The target is immunity protein 10 of a polymorphic toxin system from Pseudomonadota. The site is an acidic loop and the strands beside it, and the binder is a nanobody. All structures and binding effects here are computed, and only experiments could confirm them.

Target sequence: MMTYDLYGVECLNLVSAKAQIEALAGILFEERDSTYHGGVYYLYGDNSSEHFVLKNNIDPYDGEPVEQEFSDYPVLLYVNATGRSLELMEILKRKAGFSLLRHEVF

Starting nanobody: QVQLVESGGGSVQPGGSLRLSCVVSGYTLSVDRFGWFRQVPGKGLEWVSGIYRYTGNTYYADSVKGRFTISQDNAKNTVYLQMNSLKPEDTAMYYCAARAFDPGTGIYIYYWGKGTQVTVSS

Predicted complex (target, then binder):
Amino acid sequence: MMTYDLYGVECLNLVSAKAQIEALAGILFEERDSTYHGGVYYLYGDNSSEHFVLKNNIDPYDGEPVEQEFSDYPVLLYVNATGRSLELMEILKRKAGFSLLRHEVF
Amino acid sequence: QVQLVESGGGSVQPGGSLRLSCVVSGYTLSVDRFGWFRQVPGKGLEWVSGIYRYTGNTYYADSVKGRFTISQDNAKNTVYLQMNSLKPEDTAMYYCAARAFDPGTGIYIYYWGKGTQVTVSS
Repeated sequence: MMTYDLYGVECLNLVSAKAQIEALAGILFEERDSTYHGGVYYLYGDNSSEHFVLKNNIDPYDGEPVEQEFSDYPVLLYVNATGRSLELMEILKRKAGFSLLRHEVF
Repeated sequence: QVQLVESGGGSVQPGGSLRLSCVVSGYTLSVDRFGWFRQVPGKGLEWVSGIYRYTGNTYYADSVKGRFTISQDNAKNTVYLQMNSLKPEDTAMYYCAARAFDPGTGIYIYYWGKGTQVTVSS
């Protein structure tokens, strides 16, 4: 059972959020920049397994929020295809103060 | 695969009007926004207008607000840009775009048409 979670981050800029997630979740992000994928973002993992995407909530093409209904969150963390959703919720929500915005199980 | 084909470009005098059409095919439920962009040769791509597919909410660049109207017709799989009160500075190649969520990468990507030329001159 794989889970796709979206978190909103209010009090950290992108680089600070990156460092905090790396420390708490024990991962290392890689910086990516792609017009095809909407600009600069941080990636952990790949689409065949658990992967995290950390990015600003600004679409570089039109300046709108990437997630319109969550426009109050300047930074977004996508936690994709994870088998450890509950562990990450504890770490991210309670210890780091991230807001869980969307939770989908497949 | 999402495919977009624009039409309706042409030459008009300042103050005139044109309506651009963009026929969209192959799109899935993951497409959530359409937009119009324009480019003058040698210049960067400029965003013009967008529409949220599911809510119908529209938004515009300041330079076109009040003059241009984006719309969609789901029955015809078509996105429109009504351009009124055209100015010489509106001269550009106009591109239609669709934004889709890619579940393989977990991020949004854009699909682009090939463009239609609009020329506004006396």

Residues are numbered sequentially along each chain, not by an antibody scheme. At the start, the nanobody's CDRs and several framework residues surround the target loop from Asp59 to Gln68. Every swap is in the nanobody, and each round is compared with the parent sequence, the best design so far.

## Round 1: G104V, I107L, Y108R, Y110R

In CDR3, Gly104 has no steady contact and Ile107 grazes target His37. Tyr108 packs against target Val66 and hydrogen-bonds to Glu67, while Tyr110 hydrogen-bonds to target Asp59 and rests on it and Tyr61. The variant ranks about level with the parent sequence, which stays.

Arg110 forms salt bridges with target Asp59 and Asp62, Leu107 meets target Tyr78, and Val104 makes only glancing contact. Arg108, however, lies near the target's like-charged Arg102, so gains and losses may cancel.

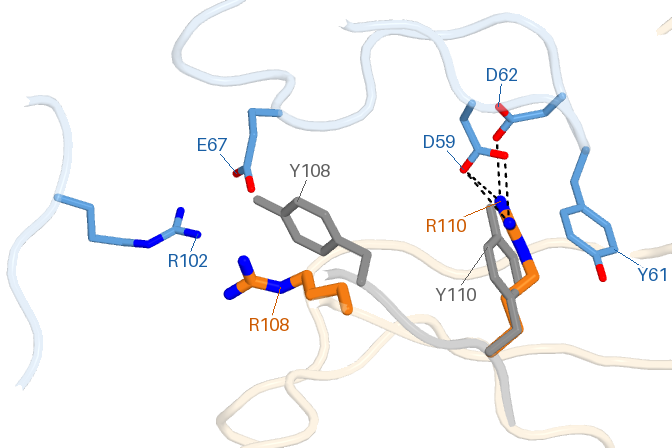
Y108R and Y110R near target Asp59, Tyr61, Asp62, Glu67 and Arg102, with old side chains gray, new ones orange and target residues blue. Here and below, any dashes link polar atoms that lie close in one sampled model; the text counts only contacts that most of the models share.

## Round 2: Y59K, R99N, G106N, Y108M

Tyr59 in CDR2 hydrogen-bonds to target Asp62 and packs on it and Glu64. In CDR3, Arg99 pairs with target Asp59 and hydrogen-bonds to the Val66 backbone, Gly106 brushes target Tyr78 and Asn80, and Tyr108 meets target Val66 and Glu67. This design is expected to be a much weaker binder.

It has no reliable pose. Several contacts with the acidic loop are disturbed at once, so no single swap can be blamed.

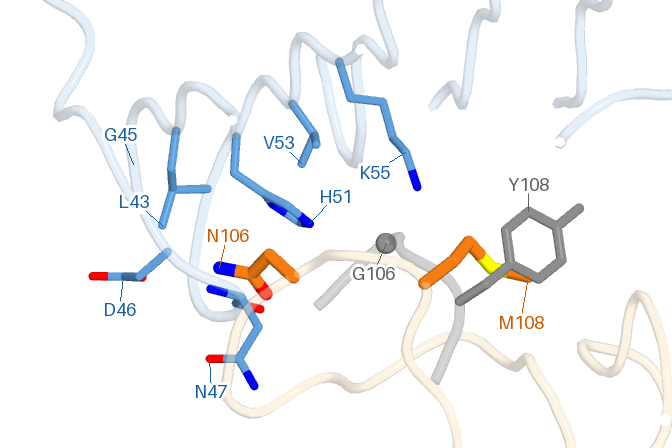
Y108M and G106N with target Leu43, Asn47, His51, Val53 and Lys55.

## Round 3: R33L, G104I, G106L, I109W

Arg33 in CDR1 forms salt bridges with target Asp59 and Asp62 and hydrogen-bonds to the Pro65 backbone. The two glycines make little contact, and Ile109 leans on target Tyr36. The result ranks far lower.

Its placement is uncertain. Leucine cannot replace arginine's charge pairing, a plausible cause, though the added bulk in CDR3 may also matter.

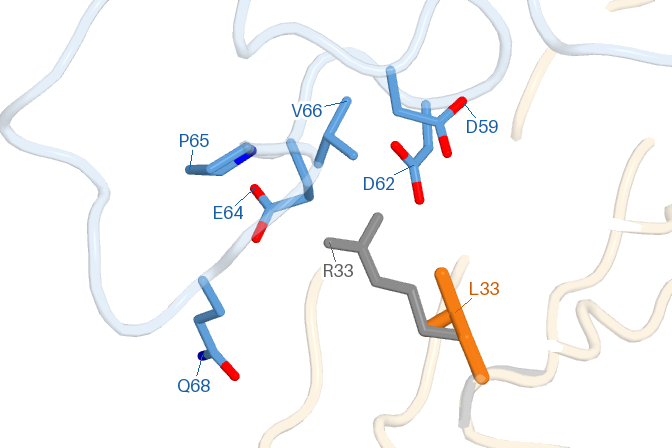
R33L beside target Asp59, Asp62, Glu64 and Pro65.

## Round 4: Y110I

Tyr110 lies against target Asp59 and Tyr61, hydrogen-bonding to the aspartate. With isoleucine, the nanobody is predicted to bind far more weakly.

No dependable pose emerges. Isoleucine is short and cannot donate a side-chain hydrogen bond, whereas tyrosine and the arginine of round 1 can both reach Asp59 with a donor.

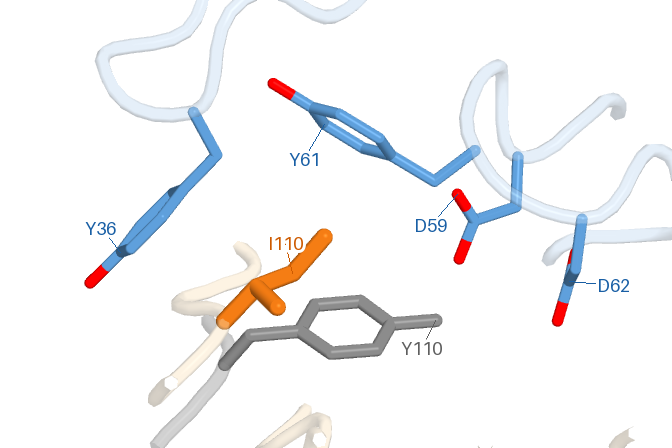
Y110I with target Tyr36, Asp59, Tyr61 and Asp62.

## Round 5: T105E

Thr105 in CDR3 lightly touches target His37, Asn47, His51 and Asn80. The ranking hardly moves, and the swap is not kept.

Glu105 only skims target His51, Val53 and Asn80, apparently finding no firm partner for its charge.

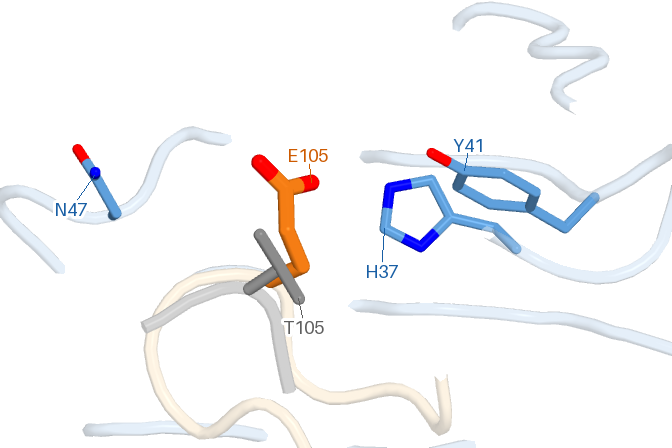
T105E near target His37, Tyr41 and Asn47.

## Round 6: R99H

Arg99 holds target Asp59 by a salt bridge and the Val66 backbone by a hydrogen bond. The histidine variant is expected to be a weaker binder.

His99 only grazes those residues, and the nanobody's Tyr108 loses its packing on Val66. Histidine is probably too short, and too seldom charged, to stand in for arginine.

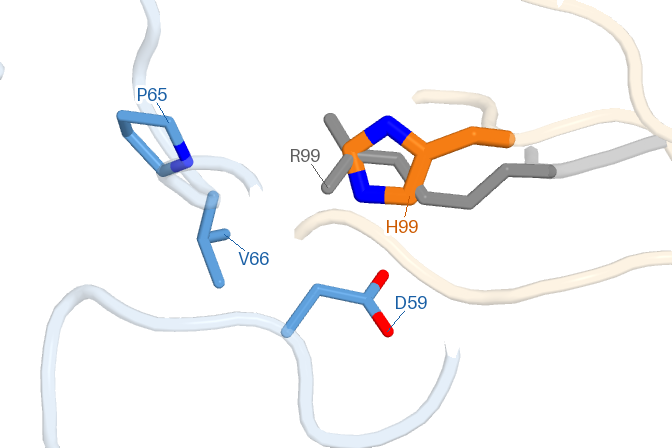
R99H beside target Asp59, Pro65 and Val66.

## Round 7: I107M

Ile107 makes only faint contact with target His37. Methionine leaves predicted binding essentially unchanged, so the parent sequence stands.

The longer, flexible side chain packs against target His37, Tyr41 and Val53. These contacts do not explain the lack of gain.

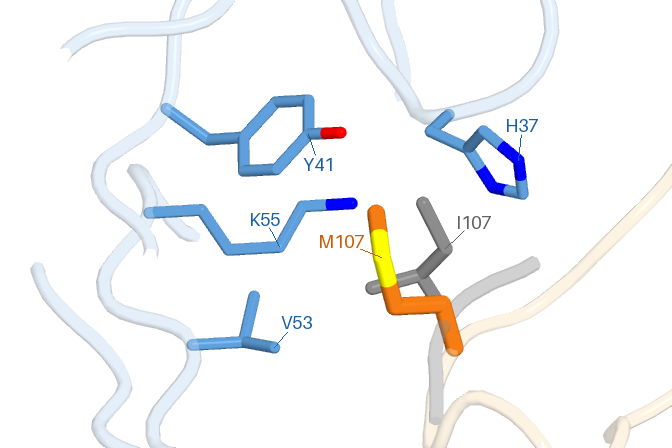
I107M with target His37, Tyr41, Val53 and Lys55.

## Round 8: P103F

Pro103 in CDR3 has no lasting contact with the target. The variant ranks about the same and is set aside.

Phe103 just brushes target Tyr4, probably burying too little of its ring to matter.

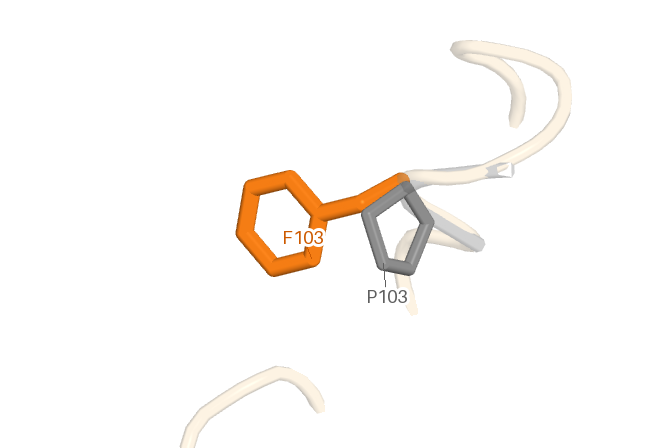
P103F, with no target residue close enough to be drawn.

## Round 9: R99V, T105Y, G106Y, I109M

Arg99 binds target Asp59 and the Val66 backbone, Thr105 and Gly106 skim the surface around target Asn80, and Ile109 rests on target Tyr36. Together the swaps are predicted to make binding much weaker.

The complex cannot be modelled with confidence. Losing Arg99 likely contributes, given round 6, but the other swaps may add to the cost.

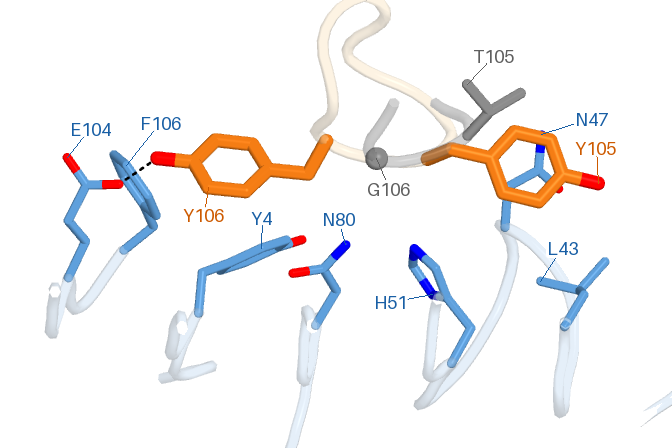
T105Y and G106Y near target Tyr4, Asn47, His51, Asn80 and Phe106.

## Round 10: R33Y

Arg33 links target Asp59, Asp62 and the Pro65 backbone. Tyrosine in its place ranks far lower.

This swap alone leaves the pose uncertain. Tyrosine can donate a hydrogen bond but has no positive charge, which suggests that the clustered aspartates need a cation here.

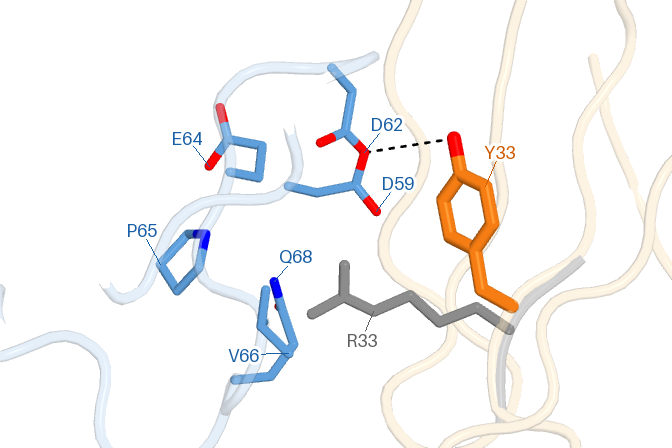
R33Y facing target Asp59, Asp62, Glu64 and Pro65.

## Round 11: G106W

The nanobody's Gly106 sits loosely by target Tyr78 and Asn80. The tryptophan variant is expected to bind about as well as the parent sequence, which is retained.

Trp106 packs against target Tyr4 and Asn80. There seems to be room for a large ring, so bulk at this position alone is unlikely to explain rounds 3 and 9.

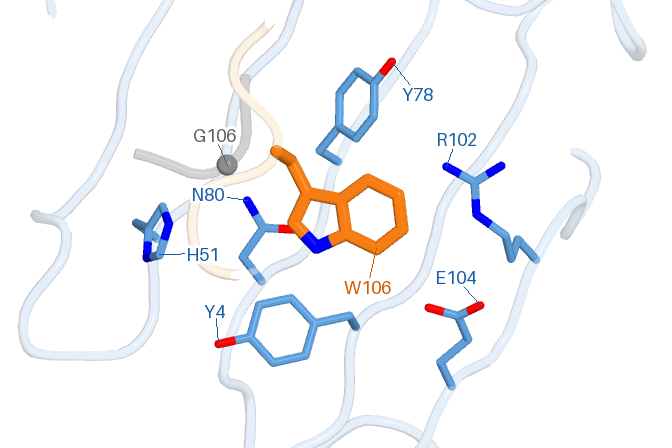
G106W among target Tyr4, His51, Tyr78 and Asn80.

## Round 12: R33L, Y52F, G106R, Y110F

Arg33 pairs with target Asp59 and Asp62, and Tyr52 in CDR2 hydrogen-bonds to target Glu64 and packs on Gln68. Gly106 makes little contact, while Tyr110 engages target Asp59 and Tyr61. A much weaker binder is expected from this combination.

No trustworthy pose is found. The loss of Arg33 could be enough, judging by round 10, so the cost of removing the tyrosine hydroxyls stays unknown.

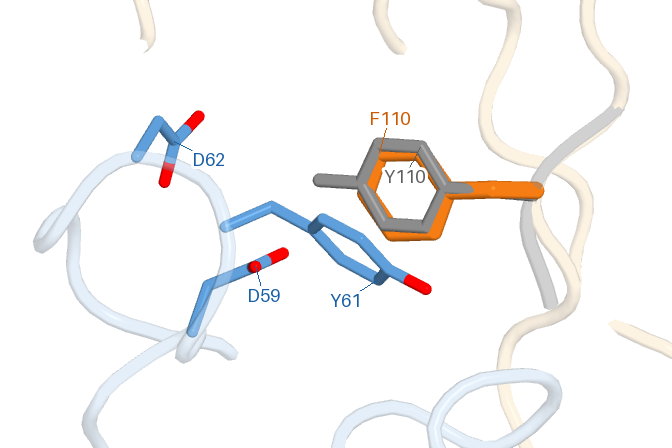
Y110F next to target Asp59, Tyr61 and Asp62.

## Round 13: R99N

Arg99, the partner of target Asp59 and the Val66 backbone, now becomes asparagine on its own. The design ranks lower.

Asn99 scarcely reaches Asp59. The nanobody's Ile107 gains packing on target Tyr78, but its Arg33 loses the bond to target Pro65 and its Tyr108 slips off target Val66. Arginine's length and charge appear to steady neighboring contacts too. The drop is smaller than in round 2, implicating the other swaps there.

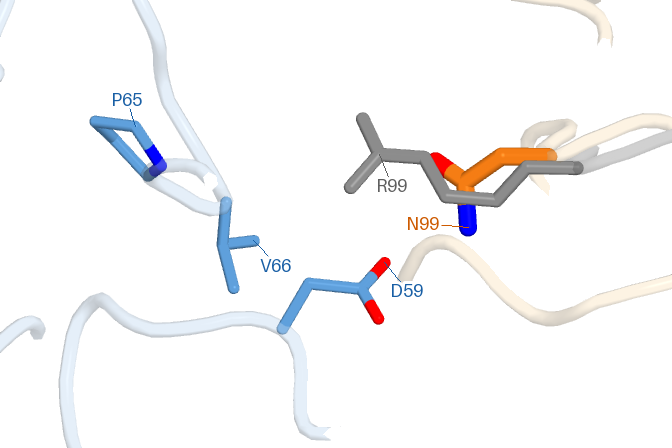
R99N beside target Asp59, Pro65 and Val66.

## Round 14: Y52S

Tyr52 hydrogen-bonds to target Glu64 and lies against Gln68. Predicted binding is far weaker with serine.

The model settles on no clear pose. Serine keeps a hydroxyl but probably cannot carry it as far as Glu64, and it has no ring to cover Gln68.

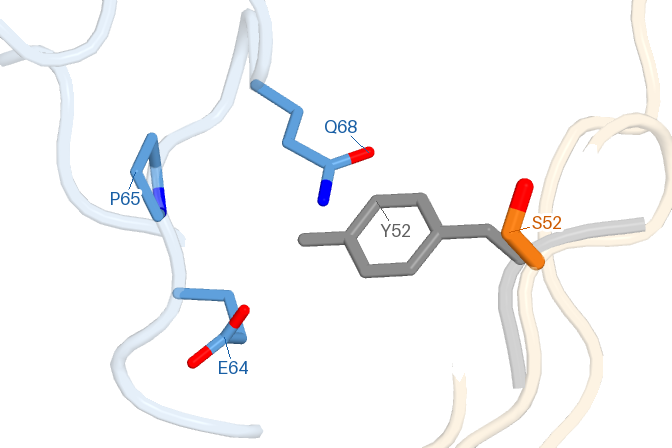
Y52S with target Glu64, Pro65 and Gln68.

## Round 15: P103F, Y108P, I109V, Y110W

Pro103 has no steady partner, Tyr108 contacts target Val66 and Glu67, Ile109 rests on target Tyr36, and Tyr110 meets target Asp59 and Tyr61. This variant is predicted to bind far more tightly and becomes the parent sequence, with all four swaps.

Phe103 packs against target Tyr4 and Phe106, Pro108 against target Val66 and Tyr78, and Val109 still against Tyr36. Trp110 keeps the hydrogen bond to Asp59 and extends its packing to target Asp62. The nanobody's Leu45, Arg99 and Phe101 also gain packing, on target Tyr61, Val66 and Tyr4 respectively.

P103F alone made no difference, so it either needs its companions or adds little. Proline may stiffen CDR3 in a shape that suits the strands, but this round cannot divide the credit.

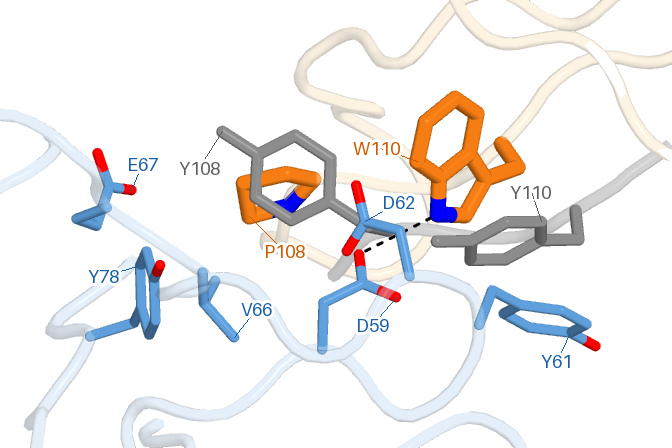
Y108P and Y110W with target Asp59, Tyr61, Asp62, Val66 and Tyr78.

## Round 16: W110Y

Trp110 covers target Asp59, Tyr61 and Asp62 and hydrogen-bonds to Asp59. Returning to tyrosine ranks far lower, so tryptophan stays.

Tyr110 keeps the hydrogen bond but no longer packs on Asp62. The CDR3 tip gains contacts with target Val53, Lys55 and Asn80, while the nanobody's Phe101 leaves target Tyr4 and Tyr78 and its Arg99 loses packing on target Val66. The larger indole seems to help seat the whole loop in this background.

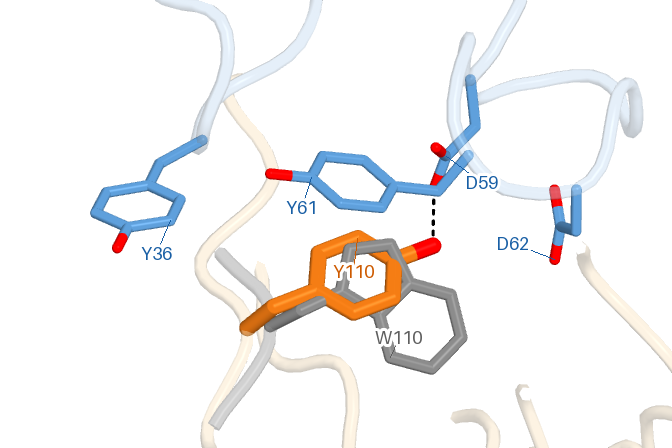
W110Y near target Tyr36, Asp59, Tyr61 and Asp62.

## Round 17: T105E

Thr105 now skims target Asn47, His51, Val53 and Asn80. The glutamate variant is expected to be a stronger binder and takes over as the parent sequence.

Glu105 still touches lightly, adding target His37, and the backbone hydrogen bond of the nanobody's Gly104 moves from target Asn47 to His51. These small shifts do not clearly explain the gain. The same swap was neutral in round 5, so the altered CDR3 may place the acid better beside the histidines.

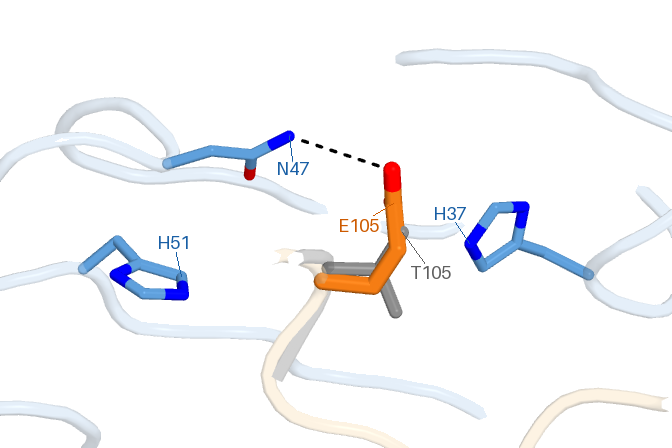
T105E with target His37, Asn47 and His51.

## Round 18: F101I

Phe101 in CDR3 packs against target Tyr4 and Tyr78. The isoleucine variant is predicted to bind much more weakly and is dropped.

Ile101 holds no steady contact. The nanobody's Phe103 also loses target Tyr4, and its Gly106 loses a backbone hydrogen bond to target Asn80. Hydrophobicity alone seems insufficient: the flat ring probably spans the tyrosines and supports the loop tip.

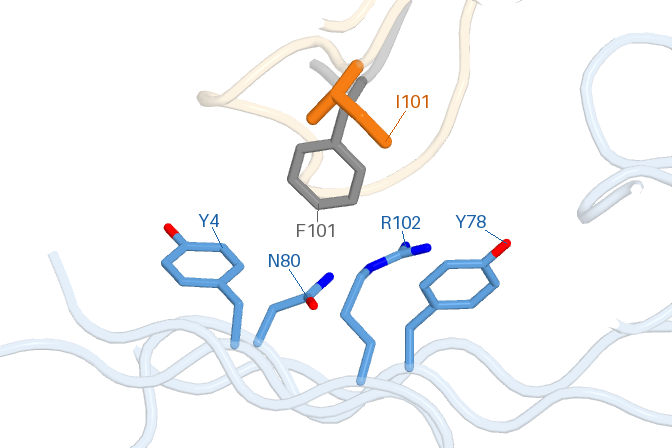
F101I near target Tyr4, Tyr78, Asn80 and Arg102.

## Round 19: I107M

Ile107 by now packs against target His37, Val53 and Tyr78. Methionine ranks higher and is kept.

Met107 retains those partners and reaches target Tyr41, probably filling the patch more fully. Unlike in round 7, it also contacts Tyr78, which may be why the swap helps only in the altered CDR3.

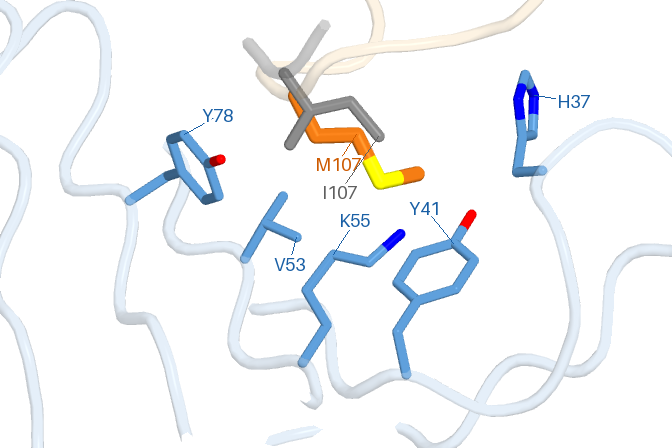
I107M among target His37, Tyr41, Val53, Lys55 and Tyr78.

## The resulting design

The best design overall carries P103F, T105E, I107M, Y108P, I109V and Y110W, all in CDR3. It ranks far higher than the starting nanobody, and its interface is modelled with confidence.

Final nanobody: QVQLVESGGGSVQPGGSLRLSCVVSGYTLSVDRFGWFRQVPGKGLEWVSGIYRYTGNTYYADSVKGRFTISQDNAKNTVYLQMNSLKPEDTAMYYCAARAFDFGEGMPVWYWGKGTQVTVSS

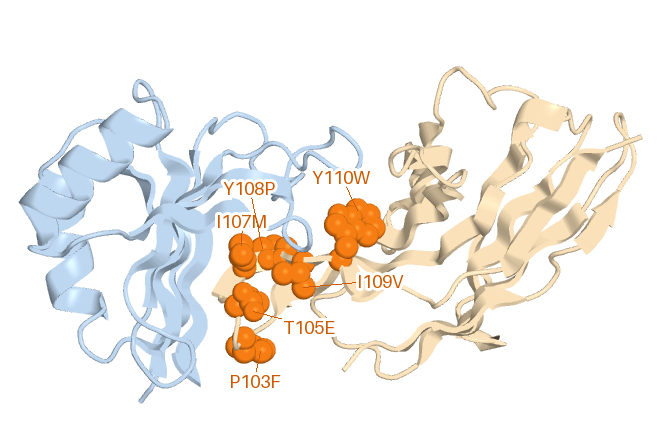
The whole final complex, with the target pale blue, the nanobody pale orange and the changed side chains as orange spheres.

## What the target wants

At the target's acidic loop, the predictions favor long cations and aromatic hydrogen-bond donors. Binder Arg33 and Arg99 supply the salt bridges, Tyr52 reaches target Glu64, and Trp110 covers target Asp59, Tyr61 and Asp62. Binder Tyr59 and the framework residues Phe37, Leu45, Trp47 and Trp112 also pack on this loop, though none is tested alone.

On the target's strands, the predictions favor close nonpolar packing. Binder Phe101 and Phe103 meet target Tyr4, with Met107 and Pro108 around target Tyr78. In the final model, binder Glu105 hydrogen-bonds to target His37, and the backbone of the CDR3 tip bonds to target His51 and Asn80.

The predictions argue against neutral replacements at binder positions 33 and 99, and against giving up the rings at 52, 101 and 110 for smaller side chains. Extra contact at the CDR3 tip is not enough by itself: the swaps at 105 and 107 are favored only once the surrounding loop has changed.